Shaping a minibinder for a fish phosphohistidine phosphatase

The target is the 14 kDa phosphohistidine phosphatase from Cypriniformes: MSAERLAKIPEVDLDPNGVFKYVLIRVHSKDDDSYVDIVRGYAWAEYHADIYDRVSGELERAGGVDCECLGGGRIKHDQDAKKIHVYGYSMGFGRAKHSVSTEKIKTHYPDYEVTWADEGY

The starting design is a helical minibinder of 67 residues: QILSKEQLEDIIKLFAQKDEKKFKEFMEALKELIKANAKGNKKKERKLKKKVQKIIRKAQRKSGIKD

Predicted complex (target, then binder):
């Protein structure tokens, strides 16, 4: 039940091109101690919390989970060059562990060069 | 772990716009979060972290300062 519910949540969803805010979200099952960490980045977001509130709201309304923001940053997605760079931090949520985010992104974009840095804004 | 030095510097600048009531609210919530972290109360810590994050979000939106 919890494994099936968590498995249906896409681990990565990013806008296809640009420089935009992203968050790393831990989605806790209410049924046990299981969780999945997911990456979400969108250019429409004025603030990191805009992404977190929308994503966590949708997931929590569907039921069975409780979300936690593990931090944020920015993503530069260059679709033409097949490059993604993960960096920066969120004022309110802190710096995500970009190495975790990068490994998930590589799985979704296997032909990309995906890099990260703990510097920048 | 609770707030990085970079975050704290940014947050202090955010409240430098003389919203003393909101800054007091932030400081009180942060004190409670630090207490919960020190006691190891993870359920309360998570709840207070969300509260602190909401206060910062509201201040950011009022200031127009993007993160």
């Amino acid at each position: 039940m919890s494994a099936e519910r968590l498995a249906k949540i896409p681990e990565v969803d990013l806008d296809p091109n640009g420089v935009f805010k992203y968050v790393l979200i831990r989605v806790h099952s209410k049924d046990d101690d299981s969780y999945v960490d997911i990456v979400r980045g969108y250019a429409w977001a004025e603030y990191h919390a805009d992404i977190y509130d929308r994503v966590s709201g949708e997931l929590e309304r569907a039921g069975g989970v409780d979300c936690e923001c593990l931090g944020g940053g920015r993503i530069k997605h260059d679709q033409d060059a097949k490059k993604i760079h993960v960096y920066g931090y969120s004022m309110g949520f802190g710096r995500a562990k970009h190495s975790v985010s990068t490994e998930k992104i590589k799985t979704h974009y296997p032909d990309y060069e995906v890099t990260w840095a703990d510097e920048g804004y | 772990q609770i707030l990085s030095k970079e975050q704290l510097e940014d947050i202090i600048k955010l409240f430098a716009q003389k919203d003393e009531k909101k800054f007091k609210e932030f400081m009180e919530a942060l004190k409670e979060l630090i207490k919960a972290n020190a006691k190891g109360n993870k359920k309360k810590e998570r709840k207070l972290k969300k509260k602190v994050q909401k206060i910062i979000r509201k201040a950011q939106r009022k200031s127009g300062i993007k993160d």

The site centres on a target loop running from Tyr89 to Arg95, with Met91 in its midst. The binder's first helix lies against this loop. Its third helix reaches both the loop and the target's acidic Asp50, Asp53, Asp66 and Glu68, while its tail sits by the target's Glu46, Tyr47 and His48.

Nothing here is measured: every structure and every effect on binding is predicted. We compare each candidate with the reference, the best design so far, and all replacements are in the binder.

We begin with Q60K + K66T. Gln60, on the third helix, rests against the target's Tyr47 and Met91, while Lys66, in the tail, touches the target's Tyr47 and forms a salt bridge with Glu46. The pair is predicted to weaken binding. The candidate has no reliable modelled placement, so we cannot read new contacts or say which replacement is responsible.

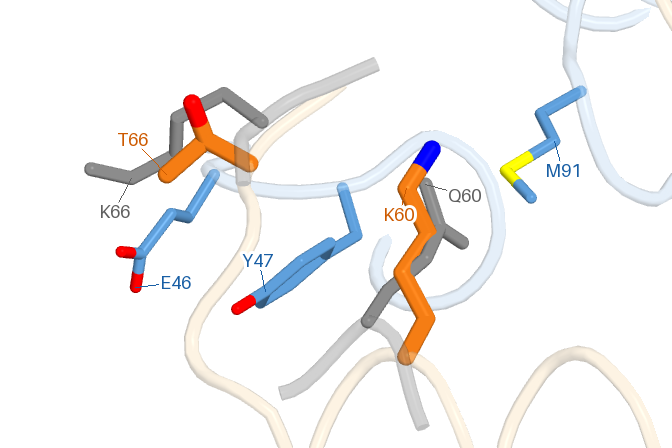
Q60K + K66T beside the target's Glu46, Tyr47 and Met91, with old side chains in gray, new ones in orange and target residues in blue. Throughout, dashed lines are the polar contacts of just the one model drawn; the discussion ignores those that don't recur across predictions.

Next comes K51A + R57A, on the third helix. Lys51 has no lasting target contact, whereas Arg57 touches the target's Ala49 and pairs with Asp53. Binding is predicted to strengthen greatly, and this becomes the reference. Ala57 only grazes Ala49, and the binder's Asp67 shifts a hydrogen bond from the target's His48 backbone to that of Met91. Alanine favors helices, which may outweigh the lost salt bridge, but we cannot divide the credit.

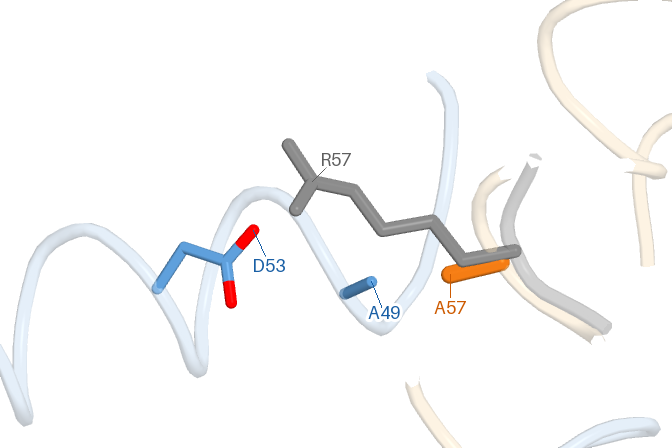
R57A near the target's Ala49 and Asp53.

In D10N + Q60K, we alter Gln60 again, along with Asp10 of the first helix, which hydrogen-bonds to the target's Tyr89 and touches Met91. The prediction is much weaker binding. Asn10 keeps only the Met91 contact, while Lys60 still lies against Tyr47 and Met91. The lost hydrogen bond may matter, as may a positive charge beside two largely nonpolar side chains.

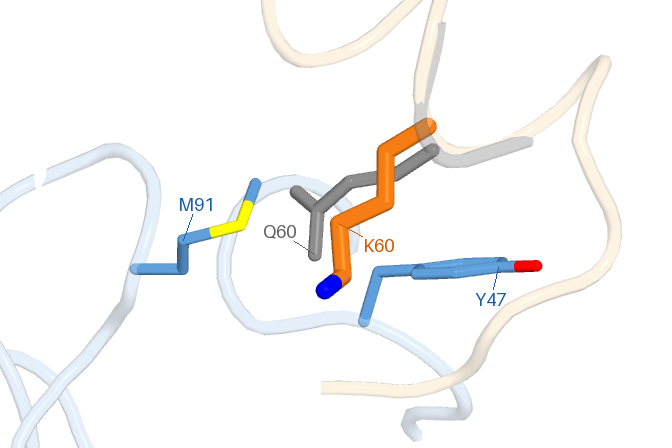
Q60K against the target's Tyr47 and Met91.

K66Y + D67Y changes the tail. Lys66 pairs with the target's Glu46, and Asp67 hydrogen-bonds to the target's Lys21, His48, Arg74, Ser90 and Met91. This is predicted to weaken binding. Tyr66 touches Tyr47 and bonds through its backbone to Lys21; Tyr67 lies against the target's Tyr89, Met91 and Tyr121, with a backbone bond to Met91. The added aromatic surface apparently fails to repay the lost polar contacts.

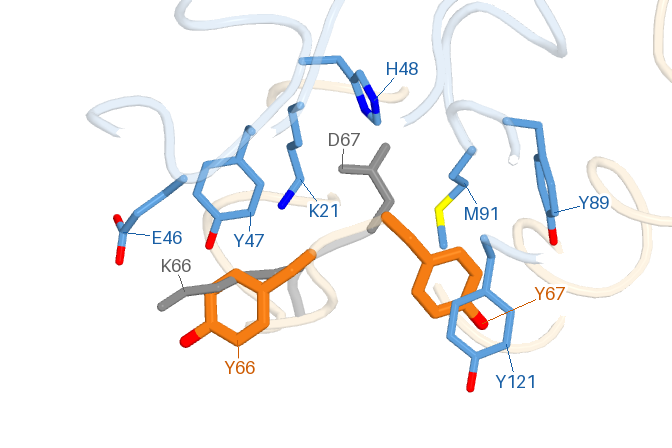
K66Y + D67Y among the target's Lys21, Glu46, Tyr47, His48, Tyr89, Met91 and Tyr121.

On the first helix, consider E6R + Q7A. Glu6 touches the target's Tyr89 and pairs with Arg95, while Gln7 bonds to the Met91 backbone and touches Gly94. Predicted binding weakens. Neither new residue holds a steady contact, probably because arginine faces a like charge and alanine has no side-chain group for a hydrogen bond.

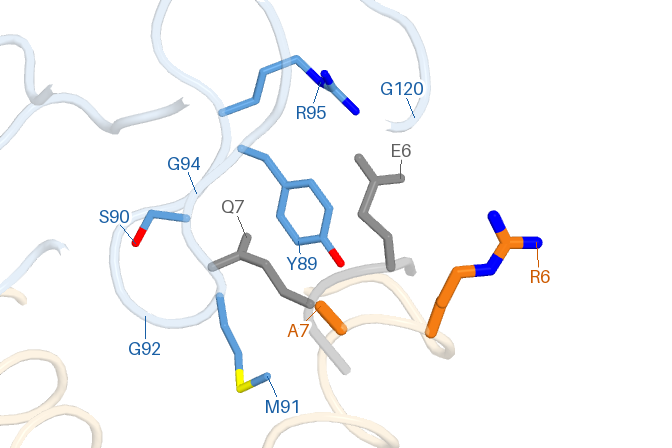
E6R + Q7A by the target's Tyr89, Ser90, Met91, Gly92, Gly94 and Arg95.

K22S + K62A replaces lysines on the second and third helices, neither in steady contact with the target. The candidate is predicted to strengthen binding, and we carry it forward. The new residues also stay clear of the target, although the binder's Ile11 now reaches the target's Met91. Any benefit is presumably indirect, through the binder's shape or its reduced positive charge.

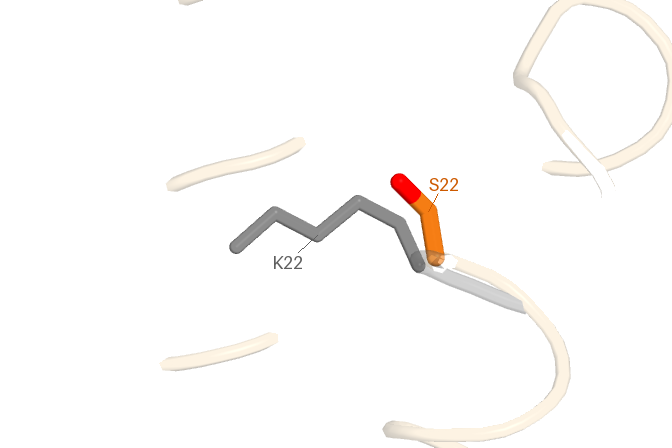
K22S, with no target residue close enough to be drawn.

With Q60W + K66R, we return to the glutamine on the target's Tyr47 and Met91 and the lysine paired with Glu46. A large loss of binding is predicted. Trp60 touches the same partners, and Arg66 keeps the salt bridge but leaves Tyr47. The binder's Asp67 loses its bonds to the target's Lys21 and Ser90. Perhaps the bulky ring crowds the site.

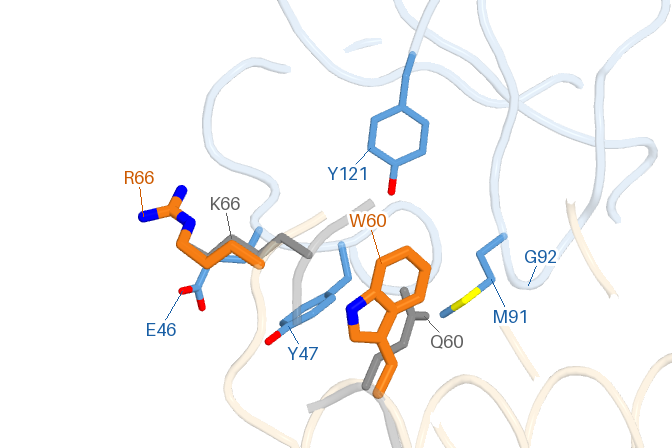
Q60W + K66R near the target's Glu46, Tyr47, Met91, Gly92 and Tyr121.

Now take E28K + I56V. Glu28, on the second helix, has no steady target partner, and Ile56, on the third, leans on the target's Met91 and Gly92. Predicted binding is essentially unchanged, so the reference stays. Lys28 finds no partner either, and Val56 keeps both contacts, suggesting that a smaller hydrophobic side chain suffices.

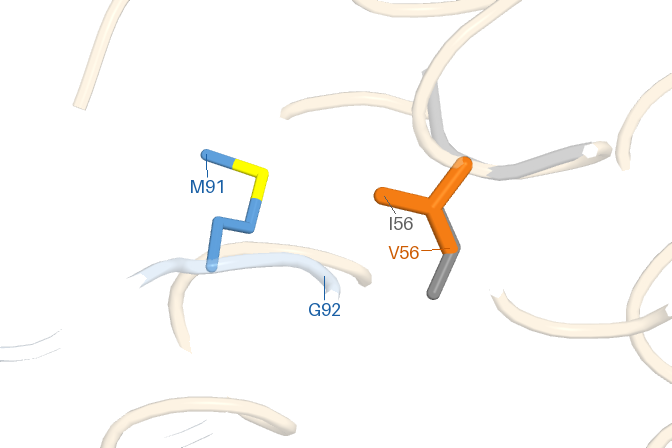
I56V against the target's Met91 and Gly92.

E6K + D10L replaces the first-helix acids that pair with the target's Arg95 and hydrogen-bond to Tyr89, respectively. Together they are predicted to weaken binding. Lys6 makes no lasting contact, and Leu10 touches Tyr89 and Met91 without the hydrogen bond. The binder's Ile11 and Ile56 also leave Met91. Charge repulsion and the missing bond are both plausible causes.

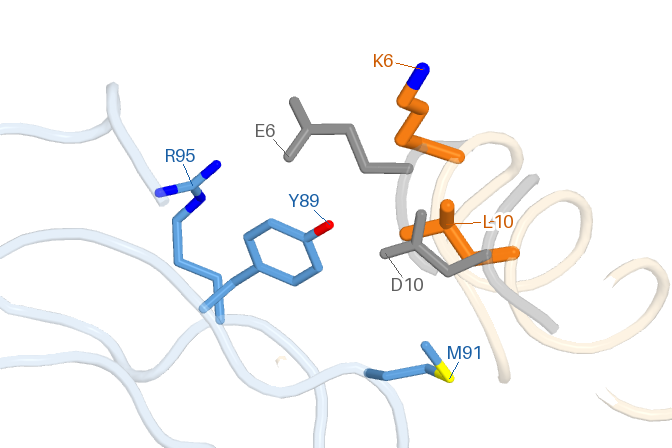
E6K + D10L beside the target's Tyr89, Met91 and Arg95.

A57R + D67S puts arginine back where alanine grazes the target's Ala49, and replaces the terminal aspartate with its web of hydrogen bonds. This is predicted to weaken binding sharply. Arg57 regains its salt bridge to the target's Asp53, but Ser67 only brushes His48 and Met91. A loosened tail is one likely cost; the arginine, also present in the weaker starting design, may be another.

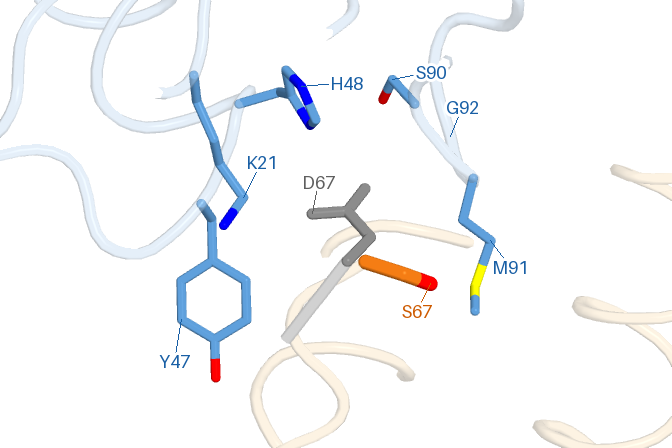
D67S among the target's Lys21, Tyr47, His48, Ser90, Met91 and Gly92.

I56L + K66R changes the isoleucine on the target's Met91 and Gly92 and the lysine on Glu46 and Tyr47. The prediction shows no real change, and we keep the reference. Leu56 preserves both contacts, while Arg66 touches Glu46 without a salt bridge. Since arginine is tolerated here, tryptophan becomes the likelier cause of the Q60W + K66R result.

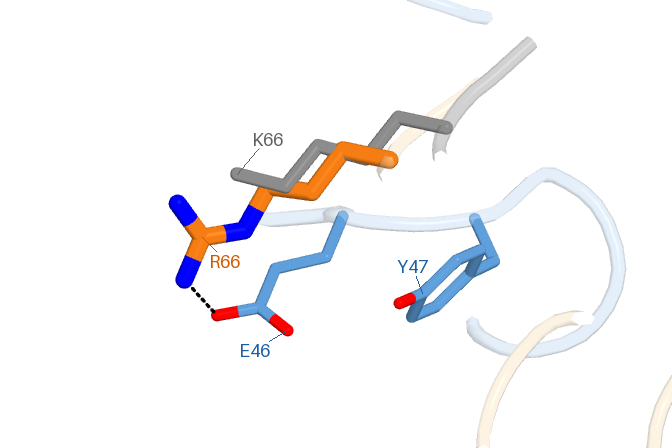
K66R beside the target's Glu46 and Tyr47.

Q60Y + K66L again replaces the two residues that share the target's Tyr47. Binding is predicted to become far weaker. Tyr60 leaves Tyr47 to lie on the target's Met91 and Gly92, and Leu66 touches Glu46 and Tyr47 but has no charge to offer. The binder's Gln7 loses its bond to Met91, and Ile11 and Leu14 lose contact with it, suggesting that the ring disturbs the first helix's fit.

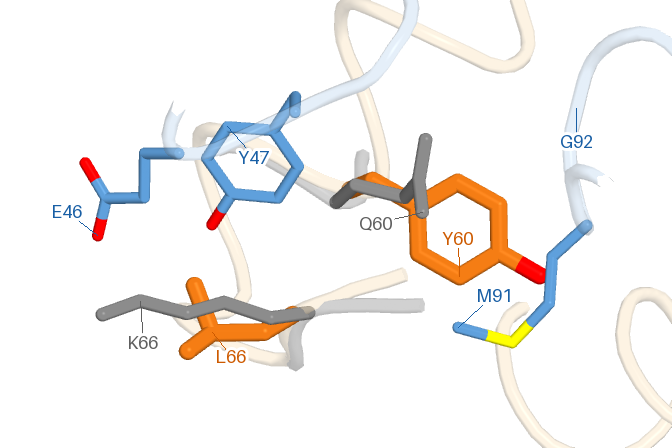
Q60Y + K66L near the target's Glu46, Tyr47, Met91 and Gly92.

D19P + D67N alters Asp19, a loop residue without a steady target contact, and Asp67, whose partners include the target's Lys21, His48, Ser90 and Met91. These replacements are predicted to strengthen binding and give us a new reference. Pro19 stays off the target. Asn67 gives up most of the old hydrogen bonds, instead bonding backbone to backbone with Met91 and touching the target's Tyr121. Proline may stiffen its loop, or the neutral amide may sit more comfortably; the contacts alone do not explain the gain.

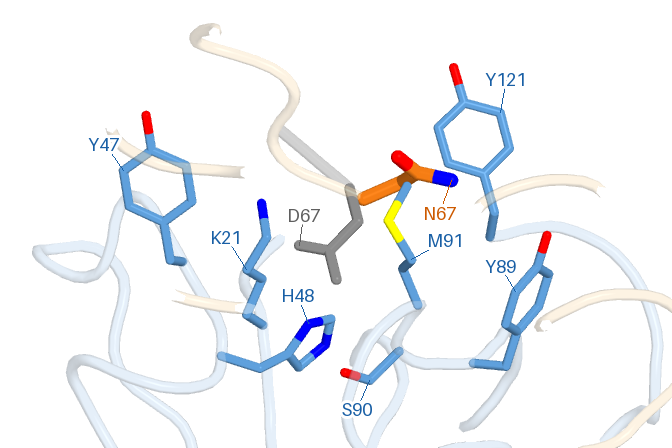
D67N among the target's Lys21, Tyr47, His48, Tyr89, Ser90, Met91 and Tyr121.

In E6D + N67F, we shorten the acid that meets the target's Tyr89 and Arg95 and replace the asparagine beside Met91 and Tyr121. Weaker binding is predicted. Yet Asp6 keeps both contacts, and Phe67 keeps the backbone bond while resting on Met91 and Tyr121. The contacts offer little explanation, though tyrosine at position 67 was also part of a weaker candidate.

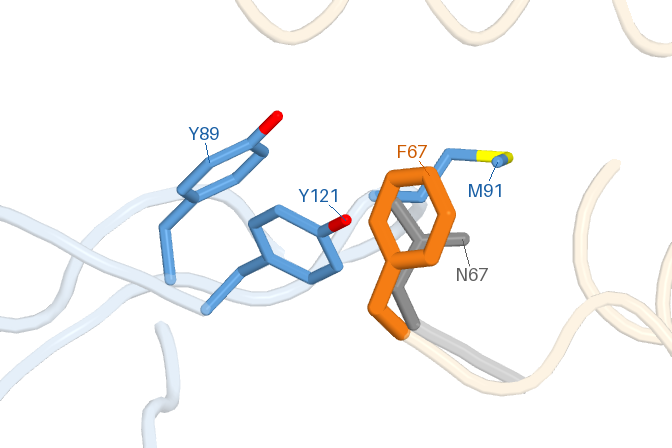
N67F by the target's Tyr89, Met91 and Tyr121.

E6Y + K66M replaces the partners of the target's Arg95 and Glu46. The pair is predicted to weaken binding greatly. Tyr6 scarcely reaches Tyr89 and Arg95, while Met66 keeps the lysine's Tyr47 contact and backbone bond to Lys21. Both salt bridges are gone, which probably accounts for the loss.

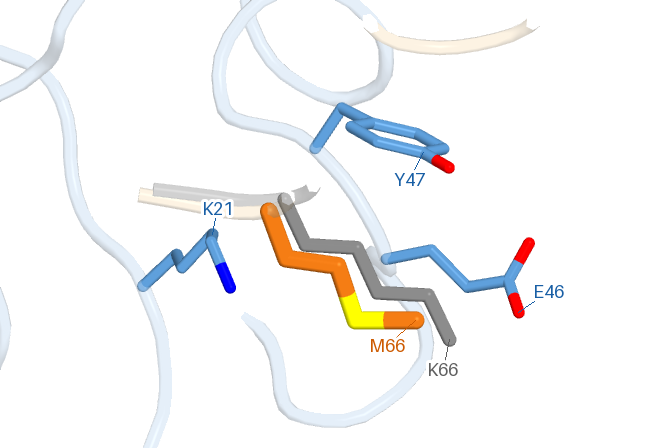
K66M near the target's Lys21, Glu46 and Tyr47.

D10E + K18V lengthens the acid that bonds to the target's Tyr89 and touches Met91, and replaces a loop lysine with no steady target contact. Predicted binding stays about level, and the reference stands. Glu10 keeps the hydrogen bond and touches both residues, while Val18 stays clear. Either acid seems able to serve at position 10.

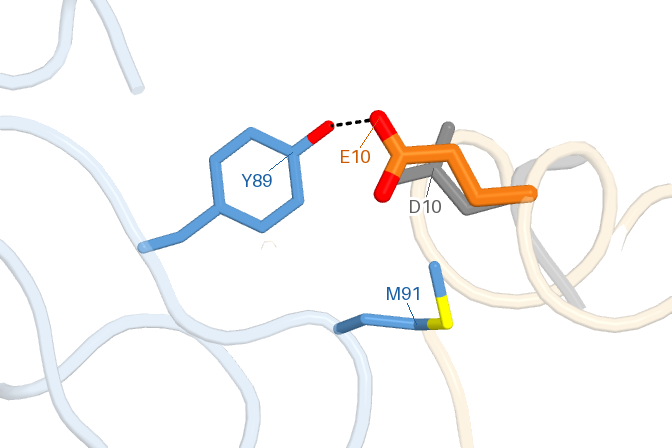
D10E beside the target's Tyr89 and Met91.

The best design overall carries D19P + K22S + K51A + R57A + K62A + D67N: QILSKEQLEDIIKLFAQKPEKSFKEFMEALKELIKANAKGNKKKERKLKKAVQKIIAKAQRASGIKN

It is predicted to bind much more strongly than the starting design, with a confidently modelled interface.

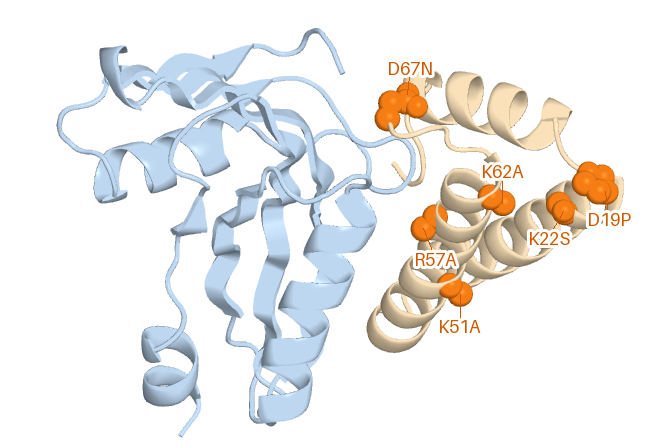
The final complex, with the target in pale blue, the binder in pale orange and side chains that differ from the start as orange spheres.

So what does this target want? Because replacements came in pairs, each preference is an inference. The predictions favor surrounding the target's Met91 with the binder's Ile11, Leu14 and an aliphatic residue at 56, where isoleucine, valine and leucine all serve. On the first helix they favor Glu6 facing the target's Arg95, Gln7 bonding to the Met91 backbone, and an acid at 10 for Tyr89. On the third helix they favor Gln60 against the target's Tyr47 and Met91, and alanine at 57. The binder's Arg46, Lys49, Lys50 and Arg61 meet the target's acids, and its Gln53 meets Phe93, though none of these was varied.

In the tail, the predictions favor lysine or arginine at 66, by the target's Glu46, and asparagine at 67, accompanied by Pro19. Away from the interface, they favor trading some lysines for small residues. They count against basic or aromatic residues at 6 and 60, neutral residues at 10 and 66, and serine or aromatic rings at 67.